Biochemist: The site mixes oily and charged side chains, so a binder has to cover the first kind without leaving the second buried and unpaired. The target is a DUF5615 domain-containing protein from unclassified Betaproteobacteria, possibly just one domain, and the binder is a nanobody, numbered sequentially along its chain.

Target: MLLLIDENVPDSVAKFFAARGHEVRFVRDLFPGGTPDPVIATWGNRVSAIVVTWDHDFEHLISRVPKGSKSAFHRLGRISFRCREPRGLELAQRWIASIEFHYEQALSRDDIRMIIQIQENGFKAW

Starting nanobody: QVQLVESGGGLVQAGGSLRLSCAASGSNVSLDLAGWYRQAPGKQRELVAAILEDDRIDYADSVKGRFTLSRDNAKNTVYLQMNSLKPEDTAVYYCNVMEYWPYWGQGTQVTVSS

Predicted complex (target, then binder):
């Protein structure tokens, strides 16, 4: 997976995905501060990146894309953590096999978006 | 690998015009997702204009109606036409091309005097 790590993701979670063999890139390393989120999302969709984020902020930012462009994000995946930060590593470790399974399923579709939410006591995939 | 070279910056009086050029070179260069950013001293880099996937152009509110982004795919070049320049437009202007990596140019200085 090509993972695009949002600024609020703990380093331990990012390192875990890298140690698992995924390509990890940080938003702060690729884009200057003040880069609008629609620009970041457009790049992420072109390269079939999966955004890793700690809350719903990136969903709000995607909604700022011009009307009629929502279907253009059919390659932009998302892993959203809805837990306290100290639990992030444990939950990533717990669900990694499920995450990787859903990624491989997404690759077989025309809409290759993997959308996952990791909660304190659950895992959701769409 | 993509290389970007900006040109066309310089010193201009308020109300004047400049045209920036960004020449792209390298293997399999695409200008589908290209843009211009600027950074004033002590400030963060900000969007000026960018091409979106649906070929629409997103302009910063501060430049709408004054700046025009265009591209020439035959020359692998992105342009920024800057009209009605103001002192607050003074910055280093960077072009950007989004391939597998987001590539950036070295920047070109634009200085608008009152």
């Amino acid at each position: 997976m090509l993972l695009l790590i949002d600024e609020n993701v703990p380093d331990s979670v990012a390192k875990f995905f890298a140690a698992r063999g995924h390509e990890v890139r940080f938003v702060r390393d690729l884009f200057p501060g003040g880069t609008p989120d629609p620009v970041i999302a457009t790049w992420g969709n072109r390269v079939s990146a999966i955004v890793v984020t700690w809350d719903h902020d990136f969903e709000h930012l995607i909604s700022r894309v011009p009307k009629g462009s929502k279907s253009a994000f059919h390659r932009l995946g998302r892993i959203s953590f809805r837990c306290r930060e100290p639990r992030g590593l444990e939950l990533a470790q717990r669900w990694i096999a499920s995450i990787e399974f859903h990624y491989e399923q997404a690759l077989s579709r025309d809409d290759i978006r993997m959308i996952i939410q990791i909660q304190e006591n659950g895992f959701k995939a769409w | 690998q993509v290389q970007l070279v900006e040109s066309g910056g310089g010193l201009v009086q308020a109300g004047g015009s400049l045209r920036l050029s960004c020449a792209a070179s390298g293997s399999n260069v695409s200008l589908d997702l290209a843009g211009w950013y600027r950074q004033a001293p002590g400030k963060q880099r900000e969007l000026v204009a960018a091409i979106l996937e649906d070929d629409r152009i997103d302009y910063a509110d501060s430049v709408k109606g004054r700046f025009t982004l265009s591209r020439d795919n035959a020359k692998n070049t992105v342009y920024l036409q800057m009209n009605s320049l103001k002192p607050e437009d003074t910055a280093v202007y960077y072009c950007n091309v989004m391939e597998y990596w987001p590539y950036w140019g070295q920047g070109t200085q634009v200085t608008v005097s009152s």

Structural biologist: All the structures and outcomes here are computed, not measured. Each trial is compared with the parent, the best design so far, and only an improvement replaces it. The starting nanobody has no reliable pose.

Biochemist: Then its L52, in CDR2, has no known partner. Does L52->Y help or hurt predicted binding?

Structural biologist: Neither. The pose remains uncertain, so no contacts explain the result.

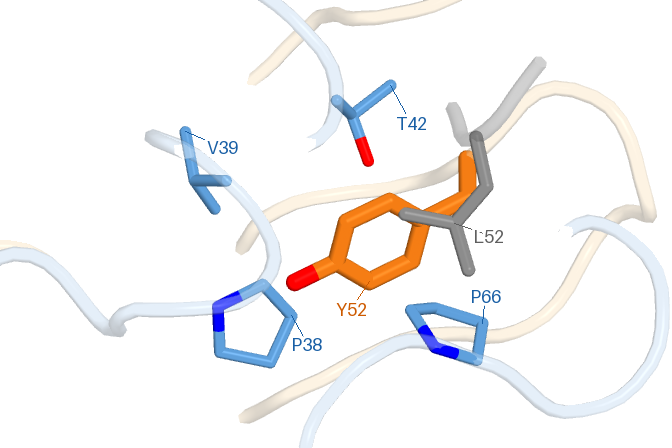
L52->Y near target P38, V39 and T42, with the old side chain gray, the new one orange and target residues blue. The close-ups each come from a single predicted structure, whose polar contacts are dashed; the text follows the consensus of the predictions, so the two can differ.

Biochemist: P102, in CDR3, is equally unplaced. Would P102->E tighten or loosen the modelled grip?

Structural biologist: Loosen it, though without a dependable pose I can't say why.

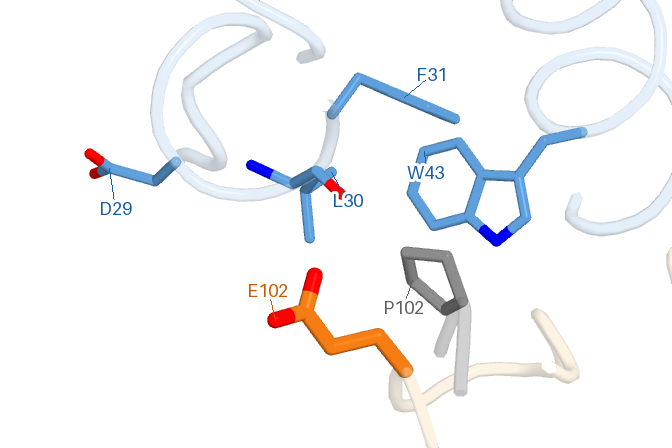
P102->E with target D29, L30, F31 and W43.

Biochemist: Suppose someone swaps in E53->Y, at another unplaced CDR2 position. Is that a predicted upgrade?

Structural biologist: Yes, an upgrade, and our new parent. A credible pose appears, with Y53 against target F73. A ring probably suits that hydrophobic surface better than a carboxylate does.

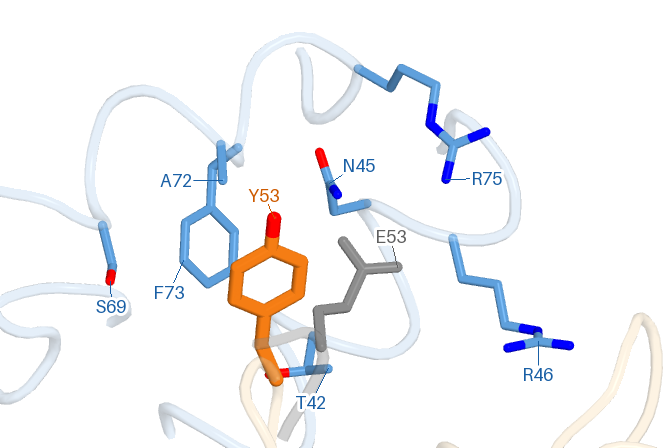
E53->Y with target T42, R46, A72 and F73.

Biochemist: D58, in CDR2, only grazes target P36. Is D58->F expected to help or hurt?

Structural biologist: It helps, and is carried forward. F58 covers target P36, P38 and V39, a nonpolar patch that offers an aspartate little. Binder Y100 also reaches target V47, while binder L33 leaves target R46.

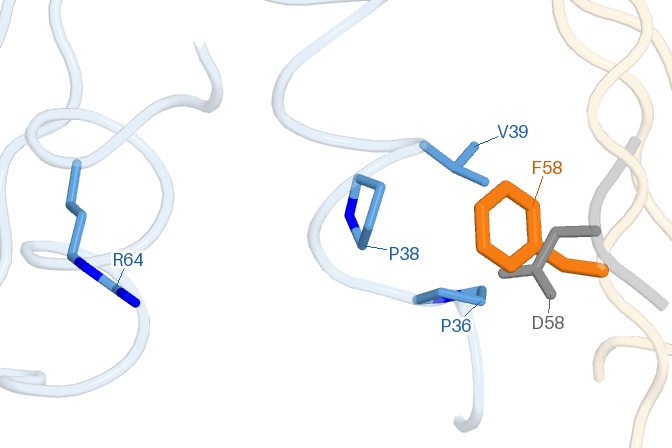
D58->F with target P36, P38 and V39.

Biochemist: L33, in CDR1, rests on target W43, and L52 on target V39. Would L33->W with L52->I tighten or loosen the predicted hold?

Structural biologist: Loosen it greatly, leaving no trustworthy pose. Tryptophan may be too bulky there, but the two substitutions can't be separated.

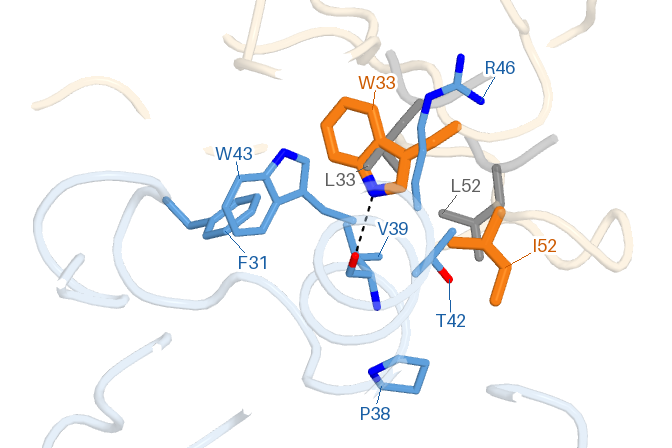
L33->W and L52->I with target V39, T42 and W43.

Biochemist: In this parent, Y53 lies against target T42. Would Y53->V be an upgrade in the model?

Structural biologist: No, a steep downgrade, and the pose becomes uncertain. Valine is probably too short to replace the ring, so being hydrophobic seems insufficient.

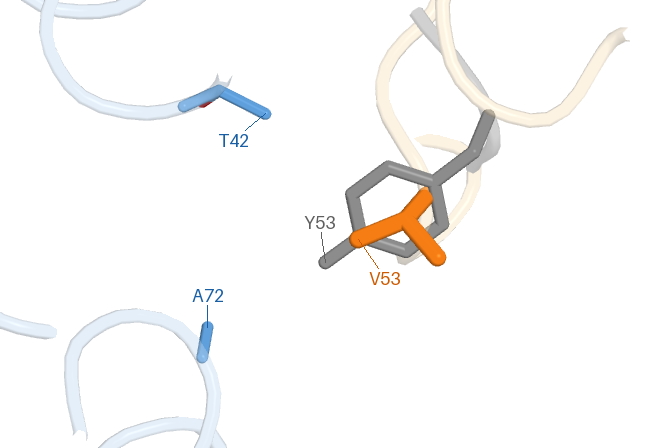
Y53->V with target T42 and A72.

Biochemist: L33 touches target W43. M98, in CDR3, contacts target F31 and W43, and its backbone hydrogen-bonds to target R46. Does L33->F with M98->G help or hurt the prediction?

Structural biologist: It hurts badly, with no convincing pose left. Glycine removes the side chain that meets both aromatics, a plausible cause, though F33 could share the blame.

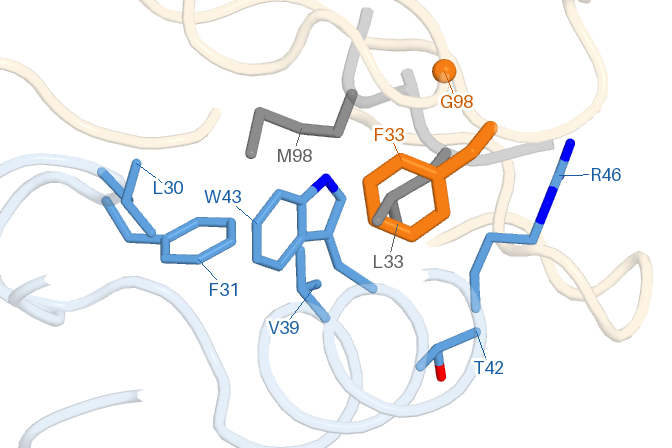
L33->F and M98->G with target F31, W43 and R46.

Biochemist: S30, in CDR1, just brushes target R46. Should we expect S30->E to tighten or loosen the grip?

Structural biologist: Loosen it. E30 forms a salt bridge with R46, but binder F58 loses target P36. Perhaps an exposed ion pair cannot repay the lost packing.

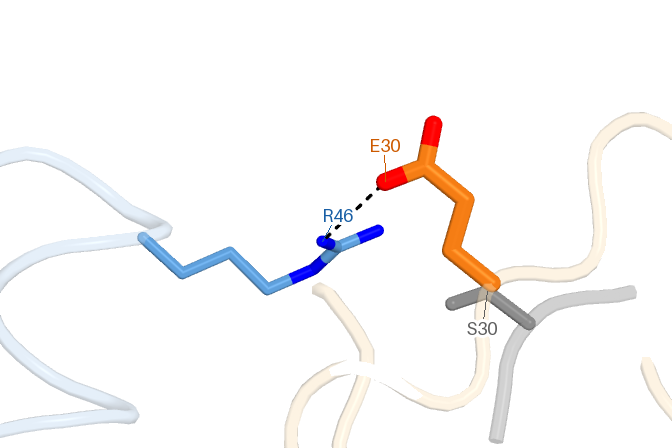
S30->E with target R46.

Biochemist: L52 sits on target V39. Suppose it becomes aromatic, L52->F. A predicted upgrade?

Structural biologist: No, more of a wash. F52 adds target T42, but the pose shifts. Binder Y53 trades T42 for target R46, and other contacts come and go, apparently cancelling out.

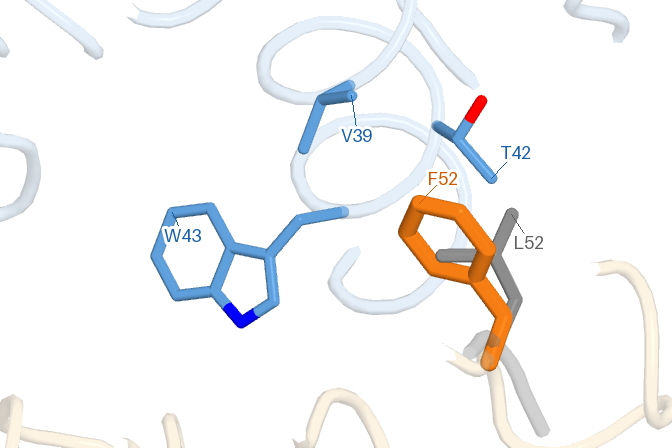
L52->F with target V39, T42 and W43, the old binder laid onto the new pose.

Biochemist: R56, in CDR2, skims target P38 and T42, while F58 covers target P36, P38 and V39. Does R56->Y with F58->W help or hurt computed binding?

Structural biologist: Neither. Y56 finds target P66 and binder Y53 gains target S69, but W58 keeps only P36. The new packing may simply offset the loss.

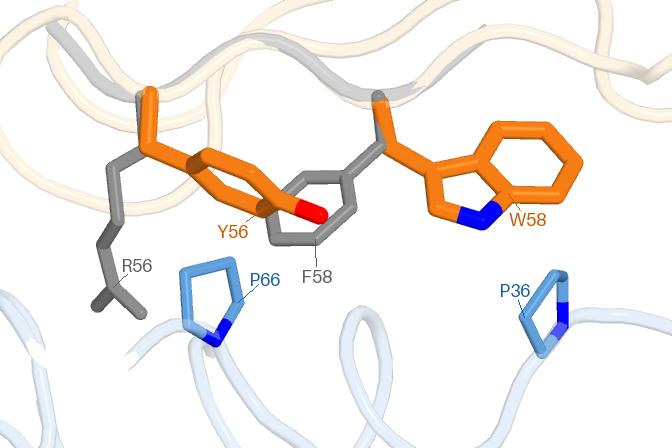
R56->Y and F58->W with target P36 and P66, the old binder laid onto the new pose.

Biochemist: D32, in CDR1, hardly reaches target R46, and W101, in CDR3, leans on target R25. Would D32->T with W101->E tighten or loosen the modelled grip?

Structural biologist: Tighten it, so both enter the parent. T32 hydrogen-bonds to R46, and E101 forms a salt bridge with R25. Packing also rearranges, with binder L52 taking over target P38 from F58. Giving each arginine a polar partner plausibly helps, but neither substitution earns the credit alone.

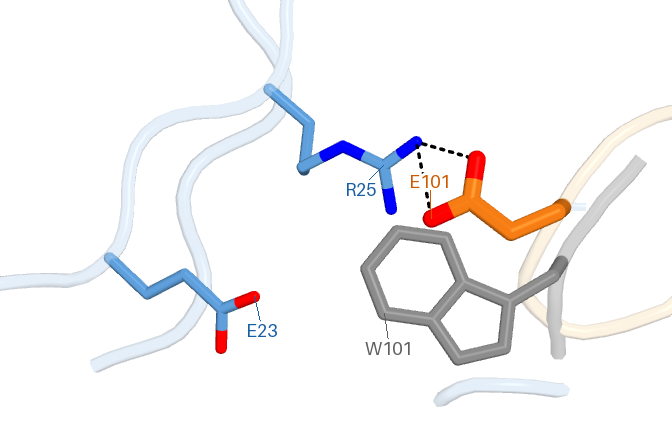
W101->E with target E23 and R25.

Biochemist: I51, in CDR2, grazes target T42, and P102 now rests on target L30. Are I51->Y and P102->W together a predicted upgrade?

Structural biologist: No, a large downgrade, without a reliable pose. Either ring might crowd its surroundings, or CDR3 might need proline's rigidity.

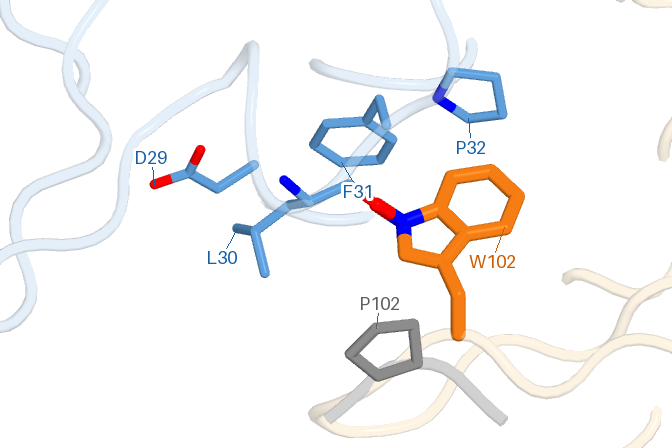
P102->W with target D29, L30, F31 and P32.

Biochemist: L33 now contacts target T42, W43 and R46, and L52 meets target P38 and V39. Is L33->F with L52->I expected to help or hurt?

Structural biologist: Neither. F33 trades R46 for target F31 and V39, and I52 trades P38 for T42. Since both are tolerated here, W33 and G98 look the likelier culprits in the earlier pairs, although the parent has changed.

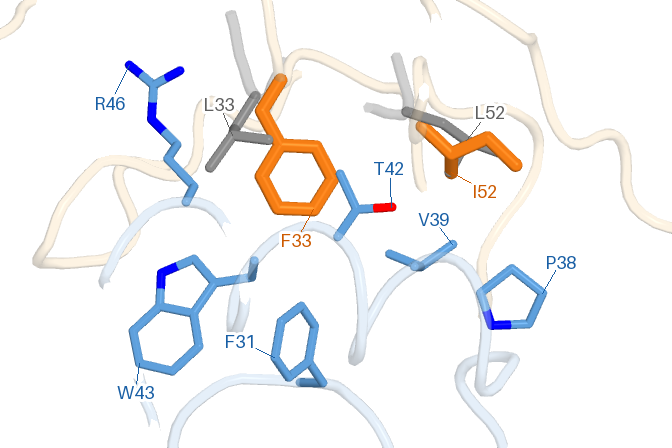
L33->F and L52->I with target F31, V39, T42 and W43.

Biochemist: T32 hydrogen-bonds to target R46, and F58 lies on target P36 and V39. Would T32->P with F58->P tighten or loosen the predicted hold?

Structural biologist: Loosen it sharply. P32 touches R46 without the hydrogen bond, P58 scarcely reaches V39, and binder Y100 loses a backbone hydrogen bond to target R25. The prolines remove useful side chains and may also distort the backbone.

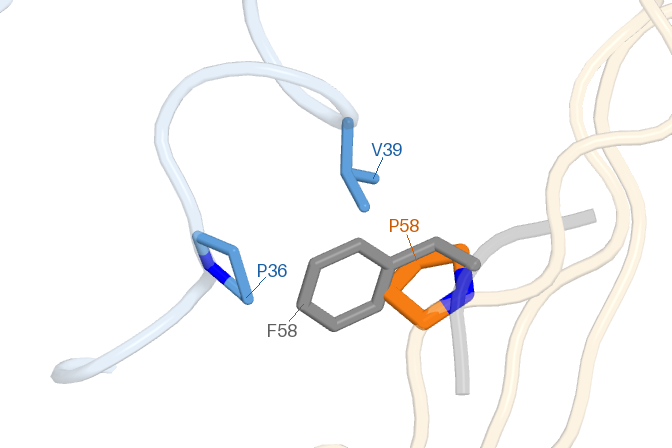
F58->P with target P36 and V39.

Biochemist: Again T32 bonds to target R46, while L33 touches target T42, W43 and R46. Suppose we take T32->D with L33->I. An upgrade in the model?

Structural biologist: Yes, and it becomes the parent. The restored D32 now forms a salt bridge with R46, as binder E99 loses its own, and I33 keeps T42 and W43. In the framework, Y37 hydrogen-bonds to target T35, and L47 makes a backbone hydrogen bond with target G33. Aspartate barely reached R46 before, so its value probably depends on neighboring residues.

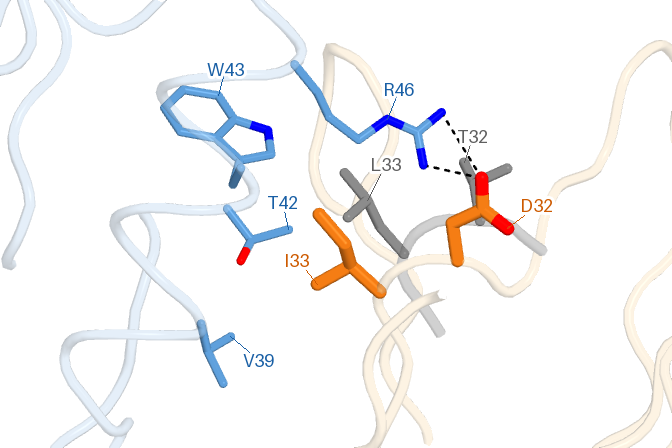
T32->D and L33->I with target T42, W43 and R46.

Biochemist: M98 lies against target F31 and W43. Does M98->I help or hurt predicted binding?

Structural biologist: It hurts. I98 touches the same two rings, so the contacts don't explain it. Flexible, unbranched methionine may fit them more closely.

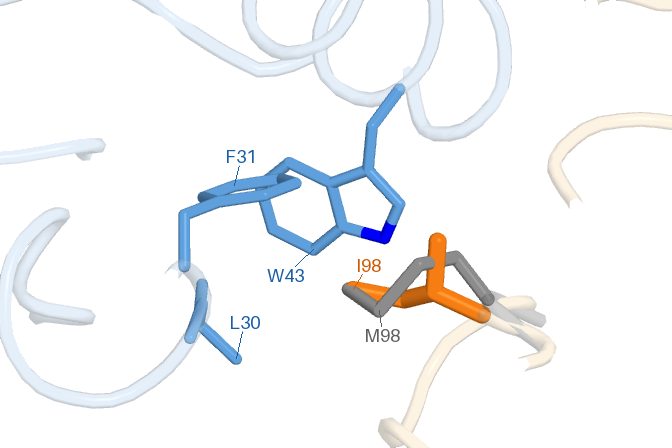
M98->I with target L30, F31 and W43.

Biochemist: Y100, in CDR3, contacts target L2, E23 and V47, hydrogen-bonding to E23. Would Y100->E tighten or loosen the computed grip?

Structural biologist: Neither, likely. E100 only brushes target W43 and V47, but binder E99 regains its salt bridge with target R46, which may compensate. The parent keeps tyrosine.

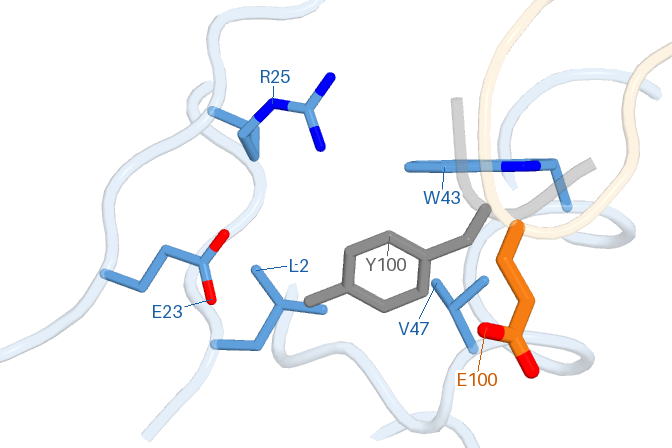
Y100->E with target L2, E23, W43 and V47.

Biochemist: Which design comes out best overall?

Structural biologist: That parent, carrying L33->I, E53->Y, D58->F and W101->E. It has a confidently modelled interface and is predicted to bind far better than the start.

Final nanobody: QVQLVESGGGLVQAGGSLRLSCAASGSNVSLDIAGWYRQAPGKQRELVAAILYDDRIFYADSVKGRFTLSRDNAKNTVYLQMNSLKPEDTAVYYCNVMEYEPYWGQGTQVTVSS

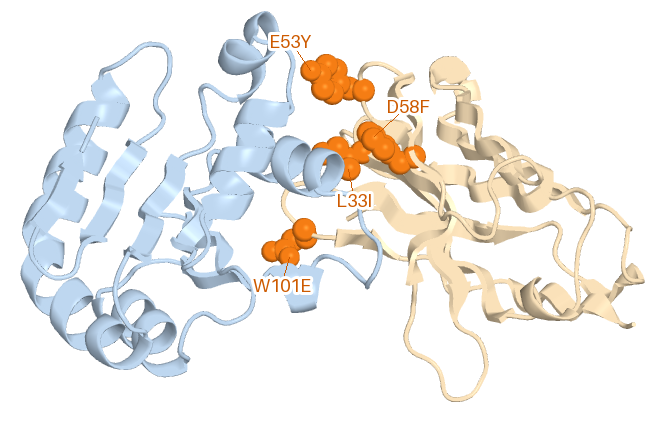
The final complex, with the target pale blue, the binder pale orange and side chains that differ from the start as orange spheres.

Biochemist: So what does this target want from a binder?

Structural biologist: The predictions favor nonpolar packing flanked by well-placed acids. The clearest preferences are binder Y53 against target T42, F58 over target P36, P38 and V39, and M98 against target F31 and W43. Binder position 33 suits a medium-sized hydrophobic residue beside W43. Binder D32 and E101 pair with target R46 and R25, though each arrives alongside another substitution. Binder positions 52 and 100 are more forgiving, while framework Y37, R45, L47 and W104 meet the target loop from P32 to P36 but remain untested.

The predictions argue against valine at binder position 53, isoleucine at 98, glutamate at 30 and replacing P102. Judging only from paired substitutions, they also discourage tryptophan at 33, tyrosine at 51, glycine at 98 and prolines at 32 and 58.